# Substitutions in a minibinder for a bacterial J domain-containing protein

The target is a bacterial J domain-containing protein.

Target sequence: MAEKKLNYYEILEIYPAATQEEIDSAFRLMLYKYHPDHNPDKPDWAHERTSQAVEAYKILSDPMRRKIYNFIIAASLKTAVPERSFGIFNMGDKKKYEGSAILFKEGVSLFDTNKAEALTRFQQAYGAFKMAETVYNMGVIYTLINKLSEALHAFREAAKLEPKNTQYARIVDKCQELMRELDKARGSR

Starting minibinder: MPSEEARREFLRSLIRAFKRALDRYERVRDPESRREARVVALLLGEAVVTYGEVNPDLSDLLTF

In silico complex, binder last:
């Protein structure tokens, strides 16, 4: 995997605090800089740079896309991904794993259109082969449909399956905080 | 192991949910819409960390 890929601000040679006007100006400058007429010796390089600049501009020129992009890159920088090991389960379980993976993919494809059916598919996937990612996705759906007790149980299951993955412990804590906030709001009325 | 394609598709769905929550909050600006946006932001942030091997080619994830 290509580590150290330039982010979109770096591609346009601007700071993350740039105004939309500065983004527009930087994009026009990159198109000029990488124009084929100015790079006759290296046309493939110029095309690649232009493609990168177009991609960066597509995201940064839209305030909503930019806001979400900034959120994601900030989240990505906070933690290194822990090591993962695949050699912990029995190869005799290959059919169970493959069946679970199909159900998992079905759950993902249903997420936007039918959260109840997506949840059913993830439950079936988890029943076939217990993976932390499966029960974590169930927790995400439970949270979005405001079933916080079920979400907490699901996130705790994920934490038990991968105790080295501290991200699961953090989401358990945050889910508990959310539950306490809702209980306080109801109890005070 | 779930495929990288399935992980990216799930992230795309969360990004869409976050965009919808942000759009709603910006228009309605009530405590419920703010809390919804905060909850989806929390879920997306943790999913990005949880699925952190996902390639950072964000262009197709952010096209909506």
């Amino acid at each position: 995997m290509a580590e150290k890929k330039l982010n979109y601000y770096e591609i346009l040679e601007i700071y993350p605090a740039a105004t939309q006007e500065e983004i527009d100006s930087a994009f026009r400058l990159m198109l000029y800089k990488y124009h084929p007429d100015h790079n006759p010796d290296k046309p493939d390089w110029a095309h690649e740079r232009t493609s990168q600049a177009v991609e960066a501009y597509k995201i940064l020129s839209d305030p909503m896309r930019r806001k979400i992009y900034n959120f994601i890159i900030a989240a990505s920088l906070k933690t290194a991904v822990p090591e993962r090991s695949f050699g912990i389960f029995n190869m005799g379980d290959k059919k169970k794993y493959e069946g679970s993976a199909i159900l998992f993919k079905e759950g993902v494809s249903l997420f936007d259109t039918n959260k109840a059916e997506a949840l059913t598919r993830f439950q079936q996937a988890y029943g076939a082969f217990k993976m932390a990612e499966t029960v974590y996705n169930m927790g995400v759906i439970y949270t979005l449909i405001n079933k916080l007790s079920e979400a907490l149980h699901a996130f705790r299951e994920a934490a038990k399956l991968e105790p080295k993955n501290t991200q699961y412990a953090r989401i358990v804590d945050k889910c508990q905080e959310l539950m306490r906030e809702l209980d306080k709001a109801r109890g005070s009325r | 192991m779930p495929s990288e394609e399935a992980r990216r598709e799930f992230l795309r769905s969360l990004i869409r949910a976050f965009k919808r929550a942000l759009d709603r909050y910006e228009r309605v600006r009530d405590p419920e819409s703010r809390r919804e946006a905060r909850v989806v932001a929390l879920l997306l942030g943790e999913a990005v960390v949880t699925y952190g091997e996902v390639n950072p080619d964000l262009s197709d994830l952010l096209t909506f």

All structures and effects on binding described here are computed predictions, not measurements.

Trial 1. What does R7L do in the binder's first helix? Result: It is predicted to be very damaging. R7 forms a salt bridge with target E133, although it also lies near the like-charged target R84. Leucine is shorter and uncharged, perhaps a poor match for these polar surroundings, and the variant has no reliable pose.

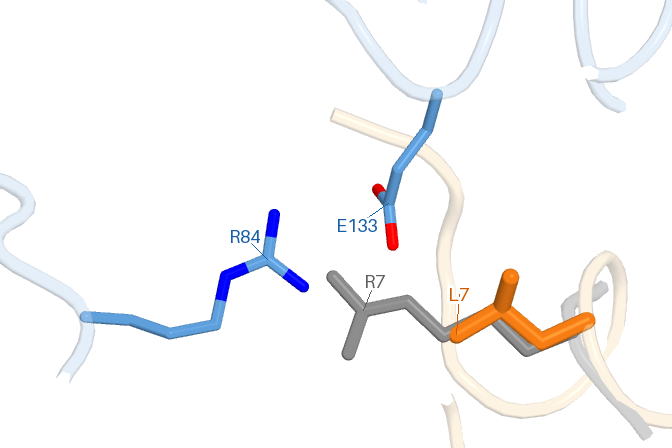
R7L overlaid on the earlier pose near target R84 and E133, with the old side chain gray, the new one orange and target residues blue. Here and below, any dashes link polar atoms that lie close in one sampled model; the description keeps to bonds found in a majority of the models.

Trial 2. How does F10L fare in the same helix? Result: The modelled interface deteriorates sharply, leaving no dependable binding mode. F10 nestles among target V108, F111, F122, N137 and V140. Leucine is also hydrophobic, but probably cannot fill this pocket as the broad ring does.

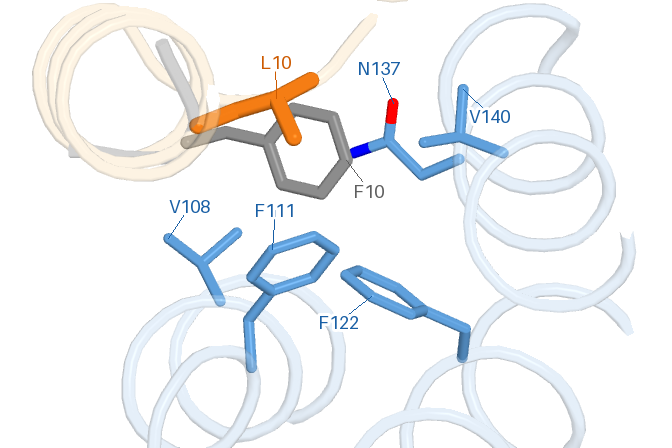
F10L overlaid on the earlier pose, with target V108, F111, F122, N137 and V140.

Trial 3. What about S13I, one turn further along? Result: It is far inferior by the score. S13 rests against target F111 and hydrogen-bonds to target D112. The isoleucine variant cannot be placed with confidence, possibly because its branched side chain needs more room than this spot offers.

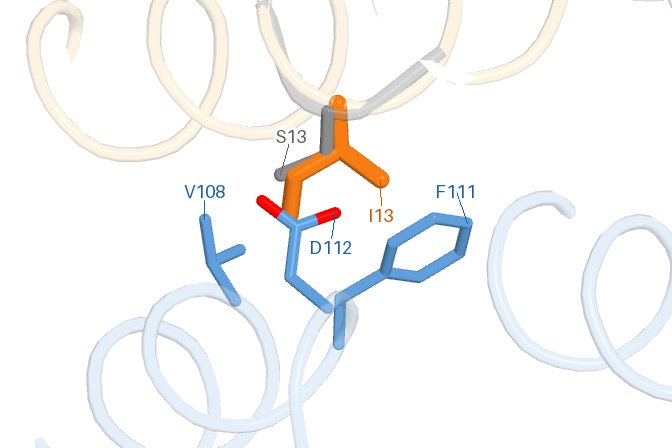
S13I overlaid on the earlier pose, with target V108, F111 and D112.

Trial 4. What follows from N55D, in the loop after the binder's second helix? Result: It is predicted to impair binding severely, and the pose becomes uncertain. N55 only grazes target K5. A negative charge might seem welcome near a lysine, so the contacts do not explain this loss.

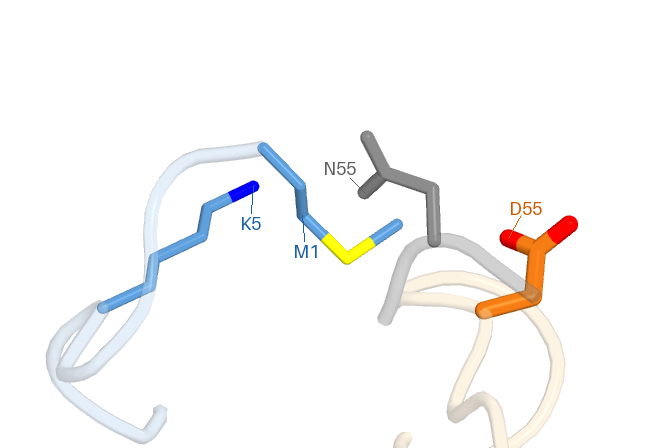
N55D overlaid on the earlier pose, with target M1 and K5.

Trial 5. How does S13G/Y25F/T50V, spanning both helices, compare? Result: The modelled interface improves greatly, and this becomes the running best. G13 gives up the serine's hydrogen bond and only brushes target F111 and D112. Neither tyrosine nor phenylalanine at binder position 25 makes a lasting contact. V50 keeps the threonine's contact with target Y168, adds target Y136, and hydrogen-bonds through its backbone to target R84.

Elsewhere, binder L14 gains contact with target F111, and binder R20 pairs with target D112. Glycine may let the first helix settle closer, and valine may suit its aromatic neighbours, but no single substitution can be credited.

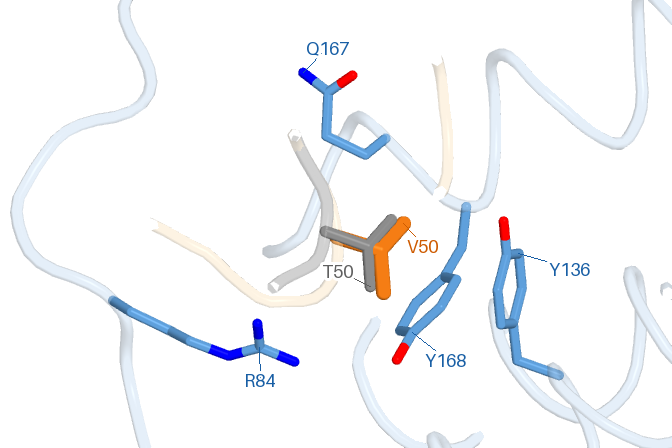
T50V with target R84, Y136, Q167 and Y168.

Trial 6. What does L43F bring to the second helix? Result: Against the new running best, it is predicted to be highly damaging. L43 fits against target V140, T143 and L144. No convincing pose emerges with phenylalanine, which suggests that the rigid ring is too bulky here.

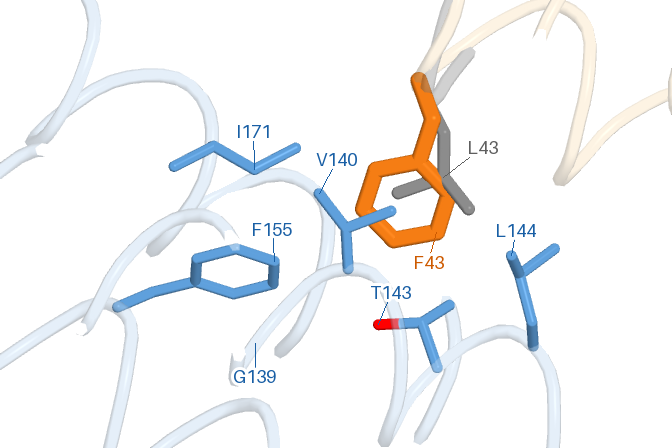
L43F overlaid on the earlier pose, with target G139, V140, T143, L144, F155 and I171.

Trial 7. How does V48H/P56W/D57F play out in the second helix and the loop beyond? Result: The variant is far inferior by the score. V48 lies against target I72 and S76, whereas H48 meets target A75. W56 loses the proline's backbone hydrogen bond to target K5. F57 removes a negative charge near target E55, but neither new loop aromatic finds a lasting partner.

Three other contacts vanish: binder L22 with target M64, the salt bridge from binder E26 to target K67, and the backbone hydrogen bond from binder A47 to target Y136. The disruption is widespread and cannot be assigned to one substitution.

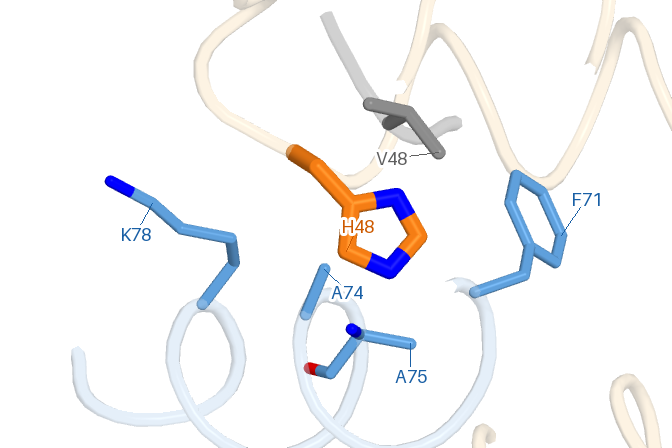
V48H with target F71, A74, A75 and K78, the old binder overlaid on the new pose.

Trial 8. What happens with L42E/S59F/L62Q, in the second helix and the tail? Result: The modelled interface deteriorates badly, and no trustworthy pose remains. In the running best, L42 touches target K174. S59 sits against target E55 and I59, with a backbone hydrogen bond to target Y8. L62 lies on target I59, I68 and Y69, its backbone bonded to target R65. Making two leucines polar could weaken the packing, and F59 could crowd its site, but these effects cannot be separated.

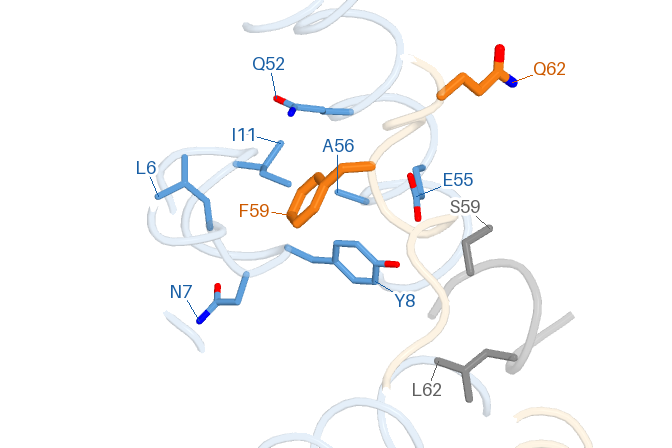
S59F and L62Q overlaid on the earlier pose, with target L6, N7, Y8, I11, Q52, E55 and A56.

Trial 9. Back in the first helix, what does L14E do? Result: It is predicted to impair binding greatly. L14 covers target F111 and V140, a hydrophobic patch where burying a carboxylate would probably be costly. The variant finds no well-defined pose.

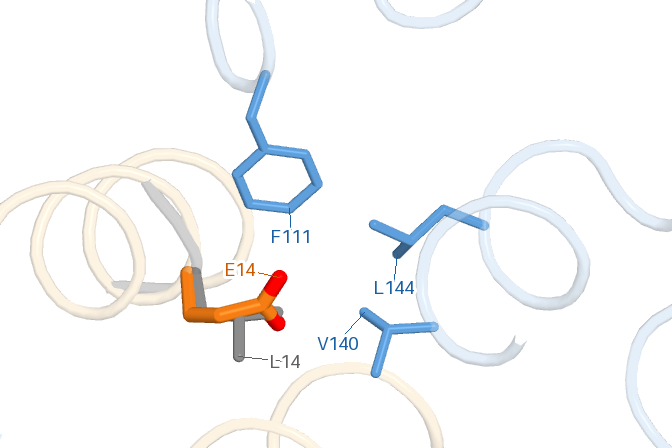
L14E overlaid on the earlier pose, with target F111, V140 and L144.

Trial 10. How does R7H fare? Result: It is predicted to be very damaging, with no reliable placement on the target. R7 still leans on target E133 and forms a salt bridge with it, close to target R84. Histidine, like leucine, lacks arginine's reach and dependable positive charge, which may account for both losses.

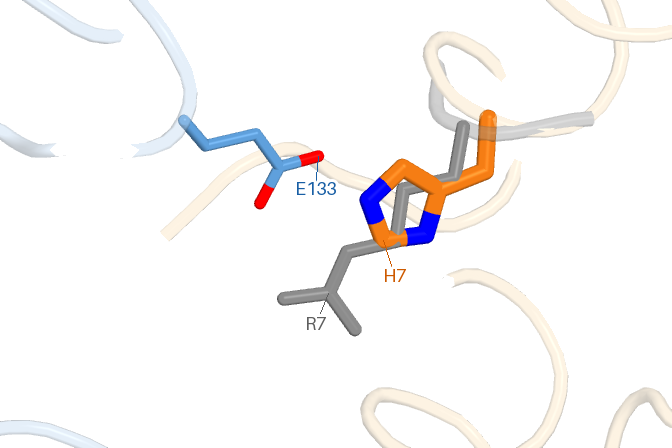
R7H overlaid on the earlier pose, with target E133.

Trial 11. What comes of E4R, a charge reversal near the start of the first helix? Result: It is superior by the score and becomes the running best. The contacts do not explain the gain, since neither E4 nor R4 steadily touches the target. Binder R7 even loses its packing and salt bridge with target E133, so that pairing is apparently dispensable in this design.

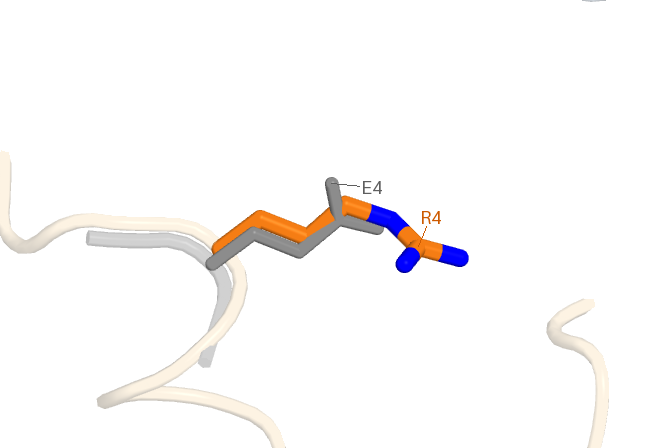
E4R, with no target residue close enough to be drawn.

Trial 12. What is the effect of V40Q in the second helix? Result: It is predicted to be advantageous and is carried forward as the running best. V40 hardly reaches target L144, while the longer glutamine hydrogen-bonds to the backbone of target T143 and L144, plausibly anchoring the helix.

The pose also shifts. Binder A17, F18 and F25 gain contacts with target L144, I72 and M64, respectively, while binder L14, I15 and R16 lose their packing against target F111, I72 and D112. The benefit may come partly from this reseating.

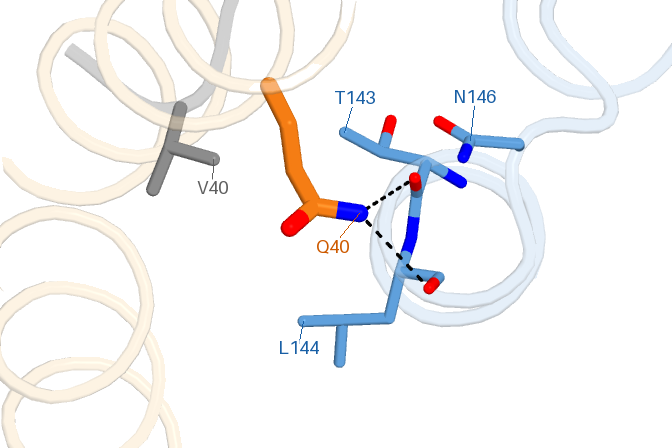
V40Q with target T143, L144 and N146.

Trial 13. What does F25Y, a return to the starting residue, change? Result: It is predicted to be tolerated, about level with the running best, which keeps F25. Both rings lie against target M64, so the hydroxyl seems to matter little. Binder V49 and F64 pick up target I72 and Y8, respectively, while binder L42 loses target M64.

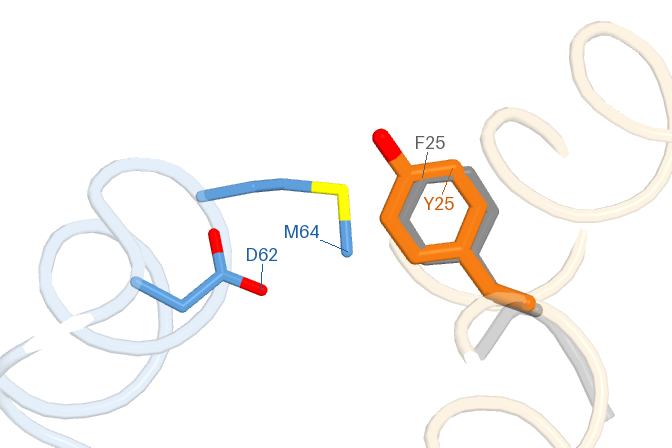
F25Y with target D62 and M64.

Trial 14. How does A6R/L42F/L62M, spread across both helices and the tail, compare? Result: The modelled interface holds about steady, and the substitutions are not kept. R6 retains the alanine's contact with target F104 and adds target K105, at the price of bringing like charges together. F42 keeps the leucine's contacts with target M64 and L178 but loses target I68. M62 lets go of target A75, which L62 touches. Binder R38 and F64 also lose target M64 and Y69, respectively. Gains and losses may cancel, or each may simply be small.

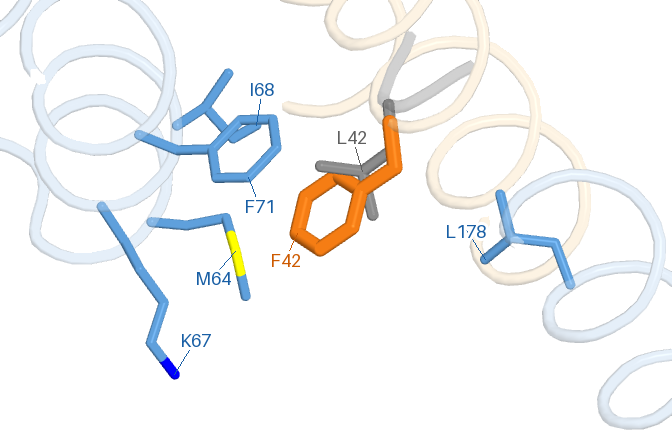
L42F with target M64, K67, I68, F71 and L178.

Trial 15. What about A41V/L42E/L43E, three neighbours in the second helix? Result: The set is predicted to impair binding severely and gives no credible pose. A41 only skims target M64 and I68, but L42 presses against both and against target L178. L43 is surrounded by target T143, I171, K174, C175 and L178. Placing two negative charges on this largely hydrophobic surface is a likely cause, though no substitution is isolated.

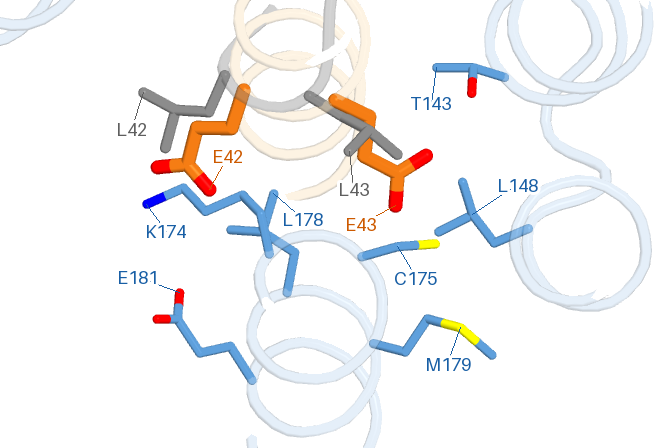
L43E and L42E overlaid on the earlier pose, with target T143, L148, K174, C175, L178, M179 and E181.

Trial 16. How does the second helix respond to Q40Y? Result: The variant is far inferior by the score, and its pose is unresolved. Tyrosine probably cannot reproduce the hydrogen bonds from Q40 to the backbone of target T143 and L144. Since valine supports a pose without those bonds, the ring's bulk may be the larger problem.

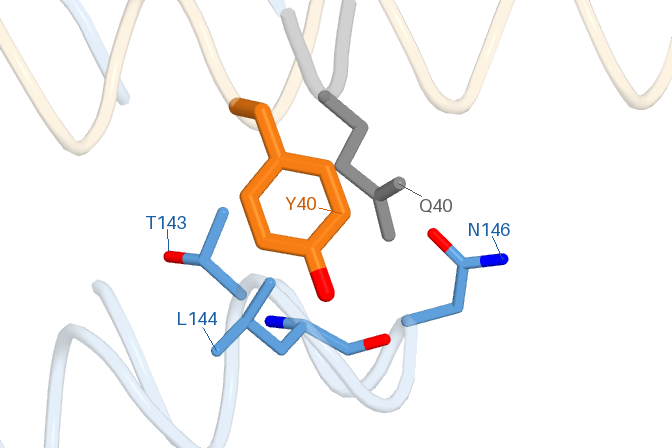
Q40Y overlaid on the earlier pose, with target T143, L144 and N146.

Trial 17. What does L22M do in the first helix? Result: It is predicted to be tolerated, with little net change, so the running best stands. L22 touches target I68, whereas the more flexible methionine reaches target M64 and R65. Binder V49 also loses target A75. Either hydrophobic side chain seems to serve here.

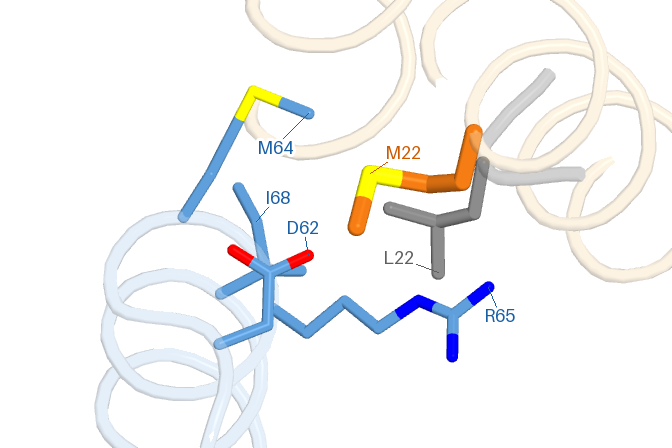
L22M with target D62, M64, R65 and I68.

The best design overall comes from trial 12 and carries E4R/S13G/Y25F/V40Q/T50V. It is far superior to the start by the score, and its interface is predicted with confidence.

Final minibinder: MPSREARREFLRGLIRAFKRALDRFERVRDPESRREARVQALLLGEAVVVYGEVNPDLSDLLTF

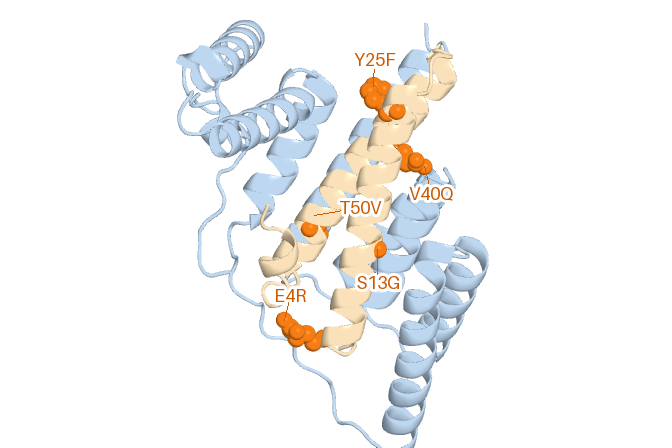
The whole final complex, with the target pale blue, the binder pale orange and side chains that differ from the start as orange spheres.

For this target, the predictions favor well-fitted hydrophobic side chains on both binder helices. Binder F10 supplies an aromatic ring to the pocket around target F111 and F122, with binder L14 nearby on target V140. Binder L43 meets target I171 and L178, while binder F18, L22, F25 and L42 cover the patch around target M64, I68 and I72. Positions 22, 25 and 42 appear to accept some hydrophobic alternatives.

Among polar contacts, the predictions favor glutamine at binder position 40, bonded to the backbone of target T143 and L144. The final model also has salt bridges from binder R16 and R20 to target D112, and from binder E46 and E53 to target R170, though these are not tested individually. Glycine at binder position 13 and valine at 50 are favored as part of a combined change, and R4, R7 and N55 are worth keeping despite their unclear roles.

On the binder, the predictions argue against leucine in place of F10, a bulky side chain at 13, aromatic rings at 40 or 43, and negative charge at 14 or 55. Glutamate at 42 and 43 also looks risky, although it is tried only in combinations.